Side-chain replacements in a minibinder against an Alicyclobacillus UspA domain-containing protein

Target, a UspA domain-containing protein from Alicyclobacillus, possibly one domain of it: MERIVVAVDGSETRKLVSMVNTLMDRFEEAELIAIYVSPAETLRFGNVPEHYEQALVERLREHVTHTLWHRLGNRVQFYNERGHPVHTICRAAVKLGANLIVIGSHTQGAVDRMLLGSTSQGVVHRSEIPVLVVKES

Starting binder, 70 residues: MEYENIIIKKKRFPSVEAAEKERERLSKEFNEFIKGEWELVFIVGVEELEDGVQVYLVYRKKTEEERKKQ

The two are predicted to dock like this:
Amino acid sequence: MERIVVAVDGSETRKLVSMVNTLMDRFEEAELIAIYVSPAETLRFGNVPEHYEQALVERLREHVTHTLWHRLGNRVQFYNERGHPVHTICRAAVKLGANLIVIGSHTQGAVDRMLLGSTSQGVVHRSEIPVLVVKES
Amino acid sequence: MEYENIIIKKKRFPSVEAAEKERERLSKEFNEFIKGEWELVFIVGVEELEDGVQVYLVYRKKTEEERKKQ
């Protein structure tokens, strides 16, 4: 285990953070890459100025590196790309050489009785890399 | 009802039955990879291919209670 990717959107639960920490402690030589996918311009046009979007991305980078996984130091990196969440997560994970993708079961728009949100379900369906779905009761 | 942490690995086999014959090997191999106590609970055919089948290998992490009952 050399590289673990975690999908982030700013709504990470304690259970997700704890599971990632357990993995990073178990695989002491591994690096963590947190992937945030910015909404595609063509799908969510055009109500957010570019400088505002960049400020949101930078705040999330700081949150990941200084709050969620500060304890990992240089072992955590933040990766941002614009696109469709499922496609971008899966493609970036391969490009970055990930051995595992970690994603929360209800990352966005989930209802109480659904086991998987649309992003996590899509990543499971598309990914050639093992996908850890973290329970977020 | 308790929800579980699961890992899903997609893999190709000649058939679902061929994958089932490999269940113990697949489980041991995965636990070496993840360095944990994970149980292969489902082998599910998800797409028929010209020369085989795509399956999901579904692994569940044992709960603390289940570990204590061993």

The site comprises the target strand V131 to V134, the loop residues flanking it, and helical surfaces around R26 and H125. The binder's first strand pairs with the target strand through backbone hydrogen bonds from binder I6 and I8 to target V133 and V131. Binder Y3 and N5 meet target K135 at one end, and binder K10 meets target H125 and E128 at the other. Binder F33, K35, W38 and Y56 add contacts nearby.

All structures and binding outcomes here are predicted, not measured. Each step alters the binder and is compared with the parent sequence, the best design up to that point.

Step 1 introduces Y3N/N5E. Predicted binding to the target is greatly reduced. In the parent sequence, loop residue Y3 rests against target K135, and N5 hydrogen-bonds to that lysine's backbone. The variant lacks both the aromatic ring and the original amide and cannot be placed reliably on the target. This step cannot separate the two effects.

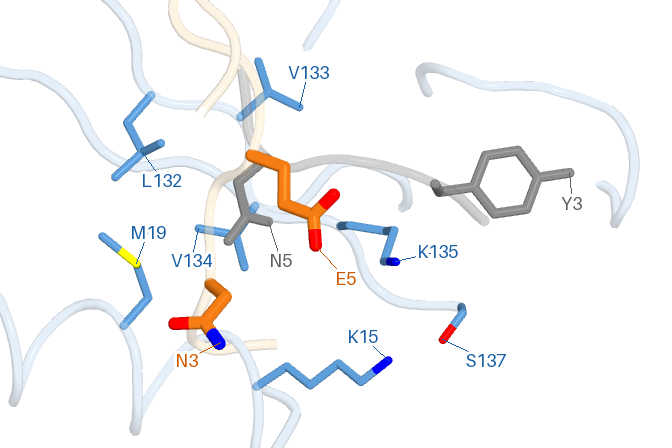
Y3N/N5E laid onto the parent pose near target V133, V134 and K135, with old side chains gray, new ones orange and target residues blue. In every panel, a dashed line is a polar contact in that particular model; the text follows the consensus of the predictions, so the two can differ.

In step 2, the K61Q variant is predicted to gain affinity. K61, in the binder's third strand, has no persistent contact with the target, whereas Q61 grazes target M19. A neutral amide may be easier than a charge to accommodate beside methionine, although so light a contact is thin evidence. K61Q enters the parent sequence.

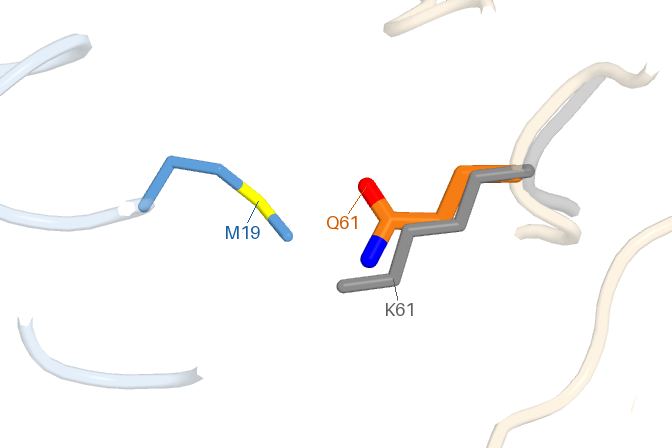
K61Q beside target M19.

What N5M/K10H does in step 3 is sharply reduce predicted binding. Methionine cannot donate the hydrogen bond that N5 makes to target K135. Histidine is shorter than K10 and mostly uncharged, making it a poor substitute for a strand residue that reaches the backbone of target H125 and forms a salt bridge with E128. No dependable binding mode emerges, and either replacement could be responsible.

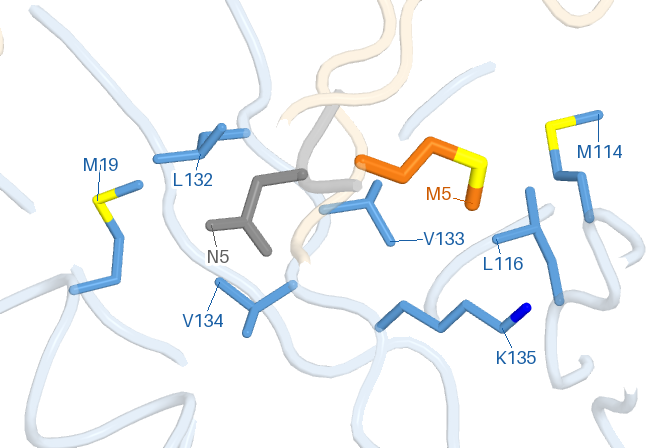
N5M with the target stretch from L132 to K135.

Step 4 introduces Y56H, after which predicted binding is about unchanged. Y56, in the third strand, lies against target V124 and hydrogen-bonds to H125, while the smaller H56 only brushes them. The tyrosine's contacts therefore appear to contribute little overall. The parent sequence keeps Y56.

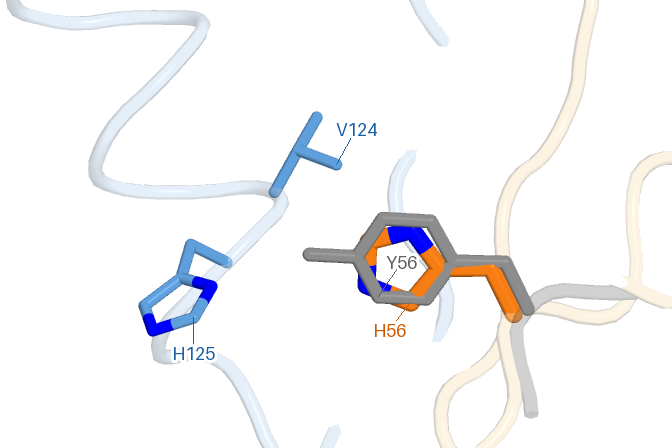
Y56H beside target V124 and H125.

In step 5, the I7K/K10Q variant loses much of its predicted affinity. I7 normally sits against target L132, a hydrophobic neighbor ill suited to a charged lysine. Glutamine at position 10 can still donate hydrogen bonds but cannot form the salt bridge to target E128. Both changes plausibly contribute, and the modelled placement of the binder becomes uncertain.

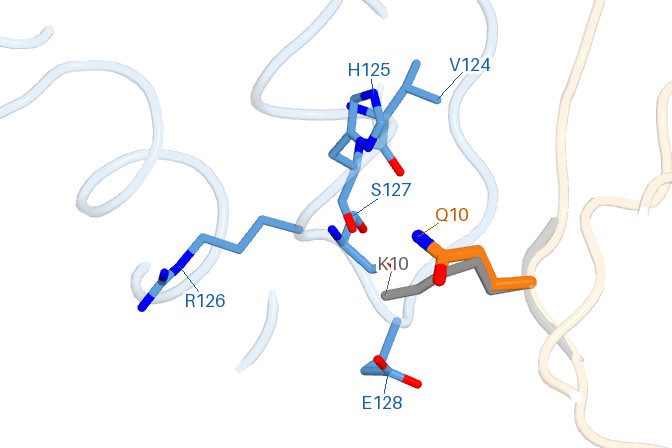
K10Q laid onto the parent pose beside target V124 to E128.

Step 6 tests K10E/G36N, which strongly reduces predicted binding and leaves no well-defined complex. Glutamate would put a negative charge near target E128 and cannot donate a hydrogen bond to the H125 backbone. G36 is a loop residue in marginal contact with target R26, and asparagine there may restrict the loop's shape. Charge repulsion is a reasonable explanation, but it is not tested alone.

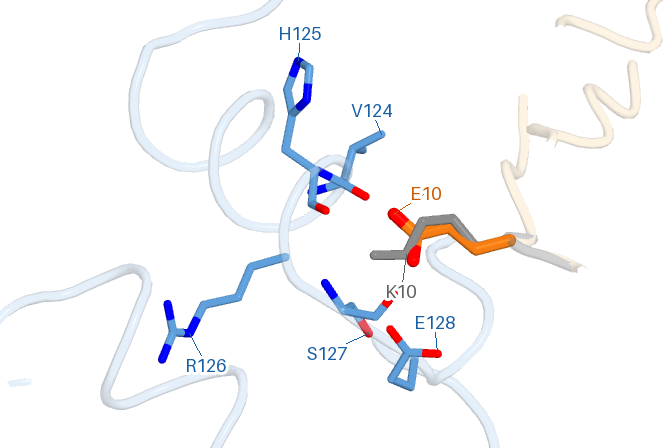
K10E laid onto the parent pose near target H125 and E128.

After I8L in step 7, predicted binding is reduced. Like isoleucine, L8 contacts target V124 and keeps the backbone pairing with V131. Elsewhere, binder Y56 gains a hydrogen bond to the V124 backbone, but binder I6 loses its packing against target V133. Leucine lacks the beta branching that favors an extended strand, and its different shape may shift the neighboring residues. I8 is retained.

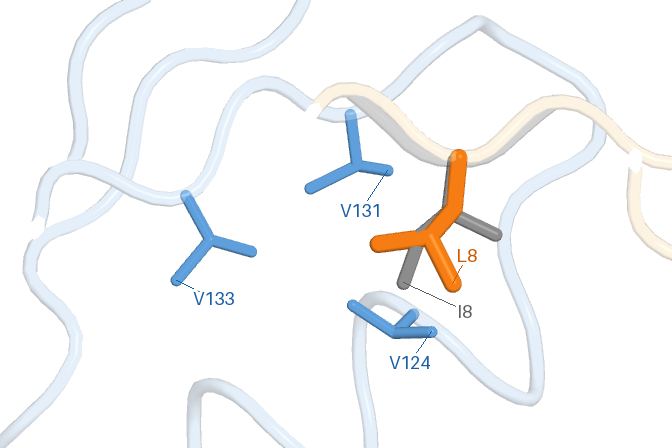
I8L with target V124, V131 and V133.

In step 8, the Y56W variant roughly keeps its predicted affinity. The larger ring lies against target V124 and H125 without the tyrosine's hydrogen bond, and binder K10 picks up a hydrogen bond to the backbone of target S127. Together with Y56H, this suggests that ring size matters little here. The replacement is not adopted.

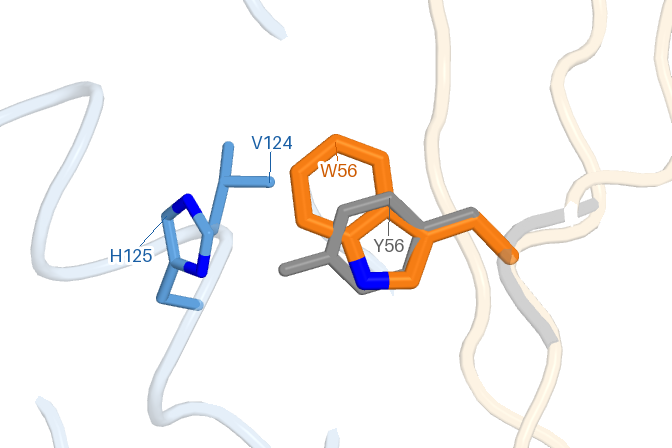
Y56W beside target V124 and H125.

Step 9 applies N5E alone, and its effect is to cut predicted binding severely. The hydrogen bond from N5 to the backbone of target K135 gives way to a complex with no reliable arrangement. Asparagine can both donate and accept hydrogen bonds, whereas glutamate is longer, charged and only an acceptor, so the site probably needs the short amide. This replacement would suffice to account for step 1.

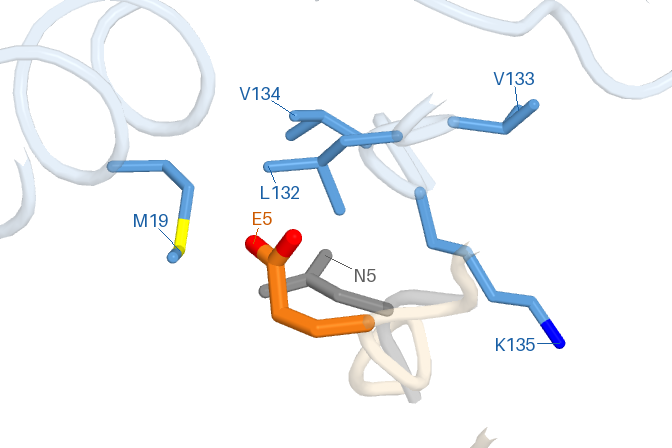
N5E laid onto the parent pose near target V133, V134 and K135.

Step 10 introduces E4K/K10L. Predicted binding is again greatly reduced, and the binder finds no settled position. E4K reverses the charge of a loop residue that lightly contacts target K135, while K10L removes the amino group that engages target H125 and E128. Every variant lacking K10 has fared badly, which suggests that the lysine matters, although each also carries a second replacement.

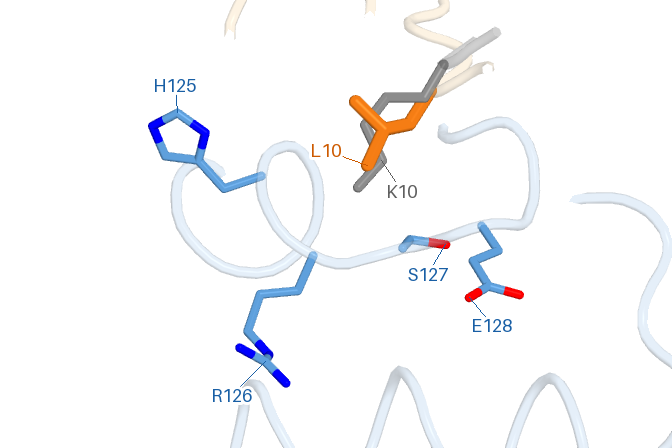
K10L with target H125, R126, S127 and E128.

In step 11, the I8P variant suffers a large loss of predicted affinity. I8 lies against target V124 and pairs with the V131 backbone, but with proline the complex cannot be modelled with confidence. Proline has no backbone NH and fits poorly into a regular strand, so it probably disrupts the pairing between the two proteins.

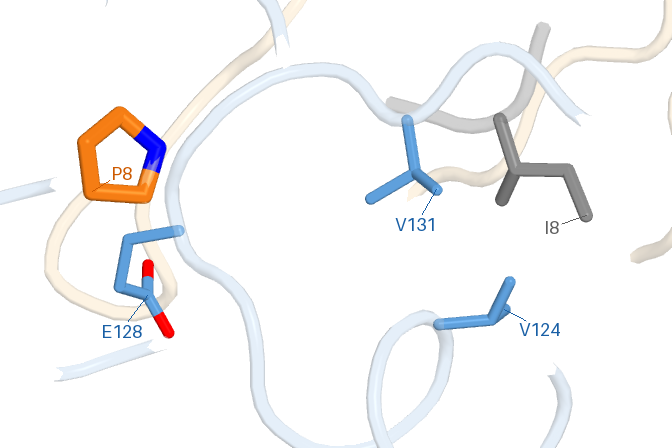
I8P laid onto the parent pose with target V124, E128 and V131.

What I8V/K35R does in step 12 is boost predicted binding. V8 preserves the contact with target V124 and the pairing with V131. In the loop after the binder's helix, R35 lies against target R26 and F27 and hydrogen-bonds through its backbone to R26, just as K35 does. Valine keeps beta branching and arginine offers a broad, flat end for packing, but the unchanged contacts do not reveal which helps. Both are carried forward.

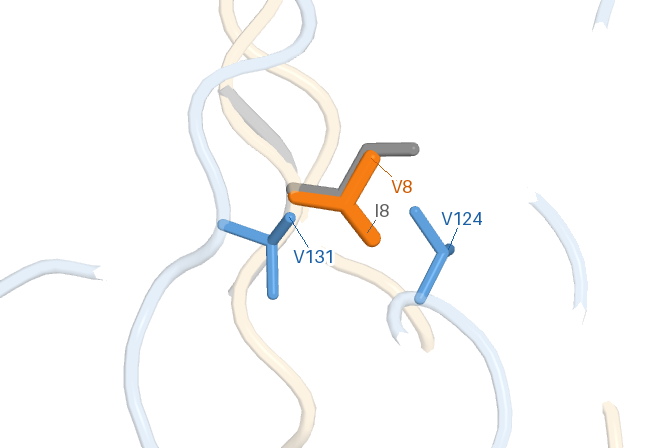
I8V with target V124 and V131.

After F42E in step 13, predicted binding is improved. Neither phenylalanine nor glutamate at this position in the second strand makes a lasting contact with the target, so the contacts do not explain the gain. An effect on the binder's own fold or surface charge is possible. F42E joins the parent sequence.

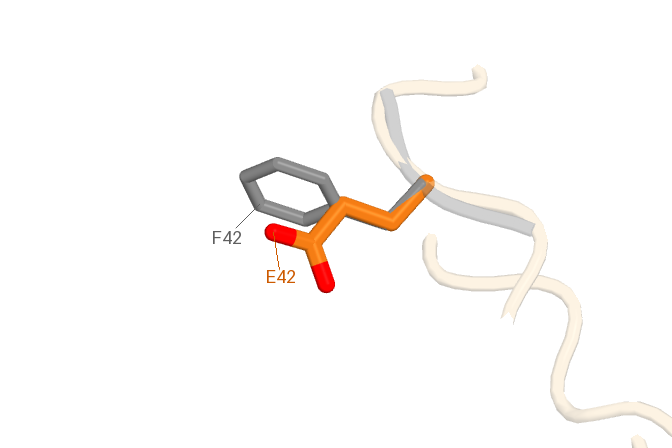
F42E, with no target residue close enough to be drawn.

In step 14, the I34V variant is predicted to lose affinity. Helix residue I34 lightly contacts target M1, L23, R26, F27 and L100, and the shorter valine reaches only R26 and F27. The extra carbon of isoleucine apparently helps fill this mostly hydrophobic patch, so I34 stays.

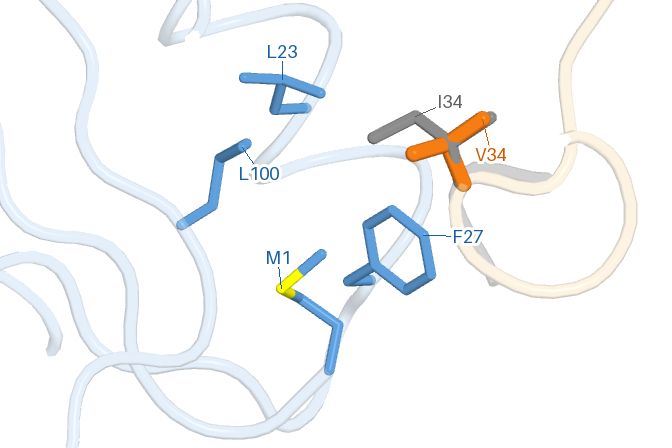
I34V with target M1, L23, F27 and L100.

Step 15 tests N31S, which markedly reduces predicted binding. Neither residue at this helix position contacts the target consistently. In the variant, binder F30 gains packing against target P130 and binder E37 forms a salt bridge with target R26, while binder R35 loses its packing against R26. The helix and following loop may have shifted, though these changes do not readily explain so large a loss. N31 is kept.

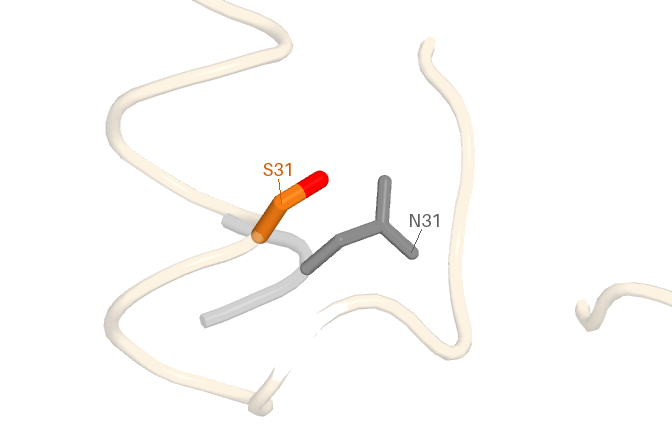
N31S, with no target residue close enough to be drawn.

After Y3E in step 16, predicted binding is reduced. E3 still lies against target K135 and also reaches S137, but no salt bridge appears despite the opposite charges. The tyrosine ring probably offers a better surface for the lysine's hydrocarbon chain, and it remains in the parent sequence.

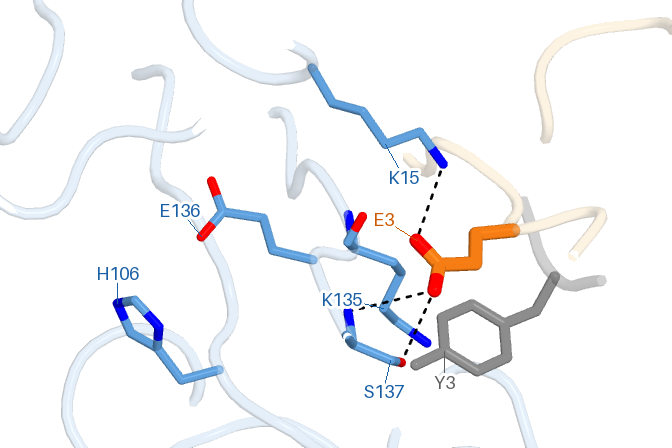
Y3E near target K135, E136 and S137.

In step 17, the V44I/Y56N variant gains predicted affinity. Position 44, in the second strand, has no sustained target contact with either side chain, and N56 gives up the tyrosine's contacts with target V124 and H125. Binder K10 loses its salt bridge with target E128 but gains a hydrogen bond to the V124 backbone and packing against S127. Removing the ring may let the lysine settle differently, although neither replacement is tested alone. Both are adopted.

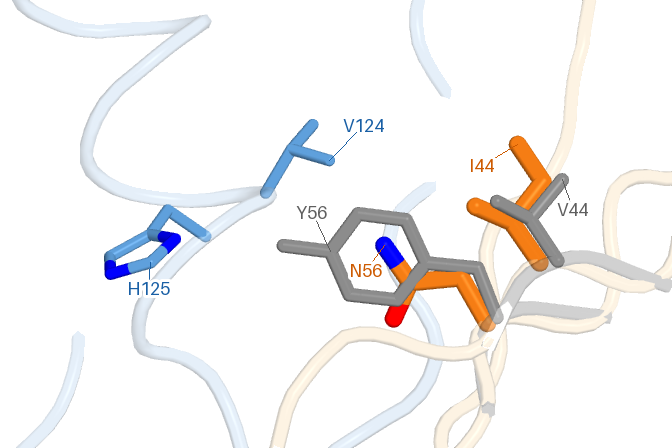
V44I/Y56N with target V124 and H125.

The best design overall is I8V/K35R/F42E/V44I/Y56N/K61Q, which has a confidently modelled interface and is predicted to bind far better than the starting binder.

Final binder: MEYENIIVKKKRFPSVEAAEKERERLSKEFNEFIRGEWELVEIIGVEELEDGVQVNLVYRQKTEEERKKQ

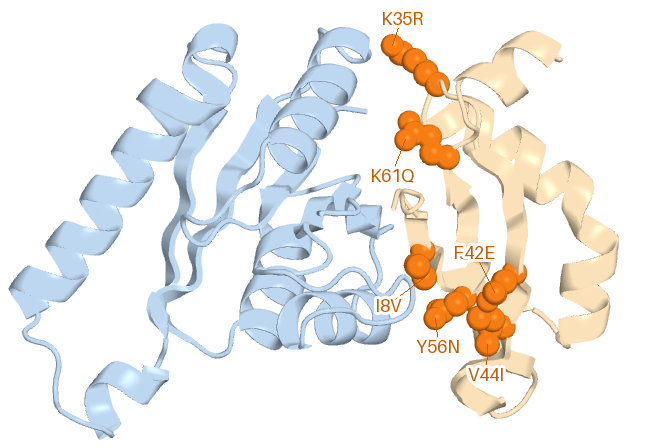
The final complex, with the target pale blue, the binder pale orange and side chains that differ from the start as orange spheres.

The predictions favor a binder that pairs a strand with target V131 and V133, using hydrophobic, beta-branched residues at positions 6 to 8 to cover V133, L132 and V124. At position 8 they accept isoleucine or valine and disfavor leucine and especially proline. Beside target K135 they favor tyrosine at position 3 and asparagine at position 5, with glutamate to be avoided at both. Lysine appears preferred at position 10, where it hydrogen-bonds to the backbone of target V124 and H125, and its salt bridge to E128 seems dispensable.

Around target R26 and F27, the favored design has isoleucine rather than valine at position 34 and a long basic side chain at 35, while binder F33 covers target M1 and N99 and binder W38 covers target L132. Position 56 needs no aromatic ring. Among residues with little or no target contact, the predictions favor Q61, E42 and asparagine over serine at position 31.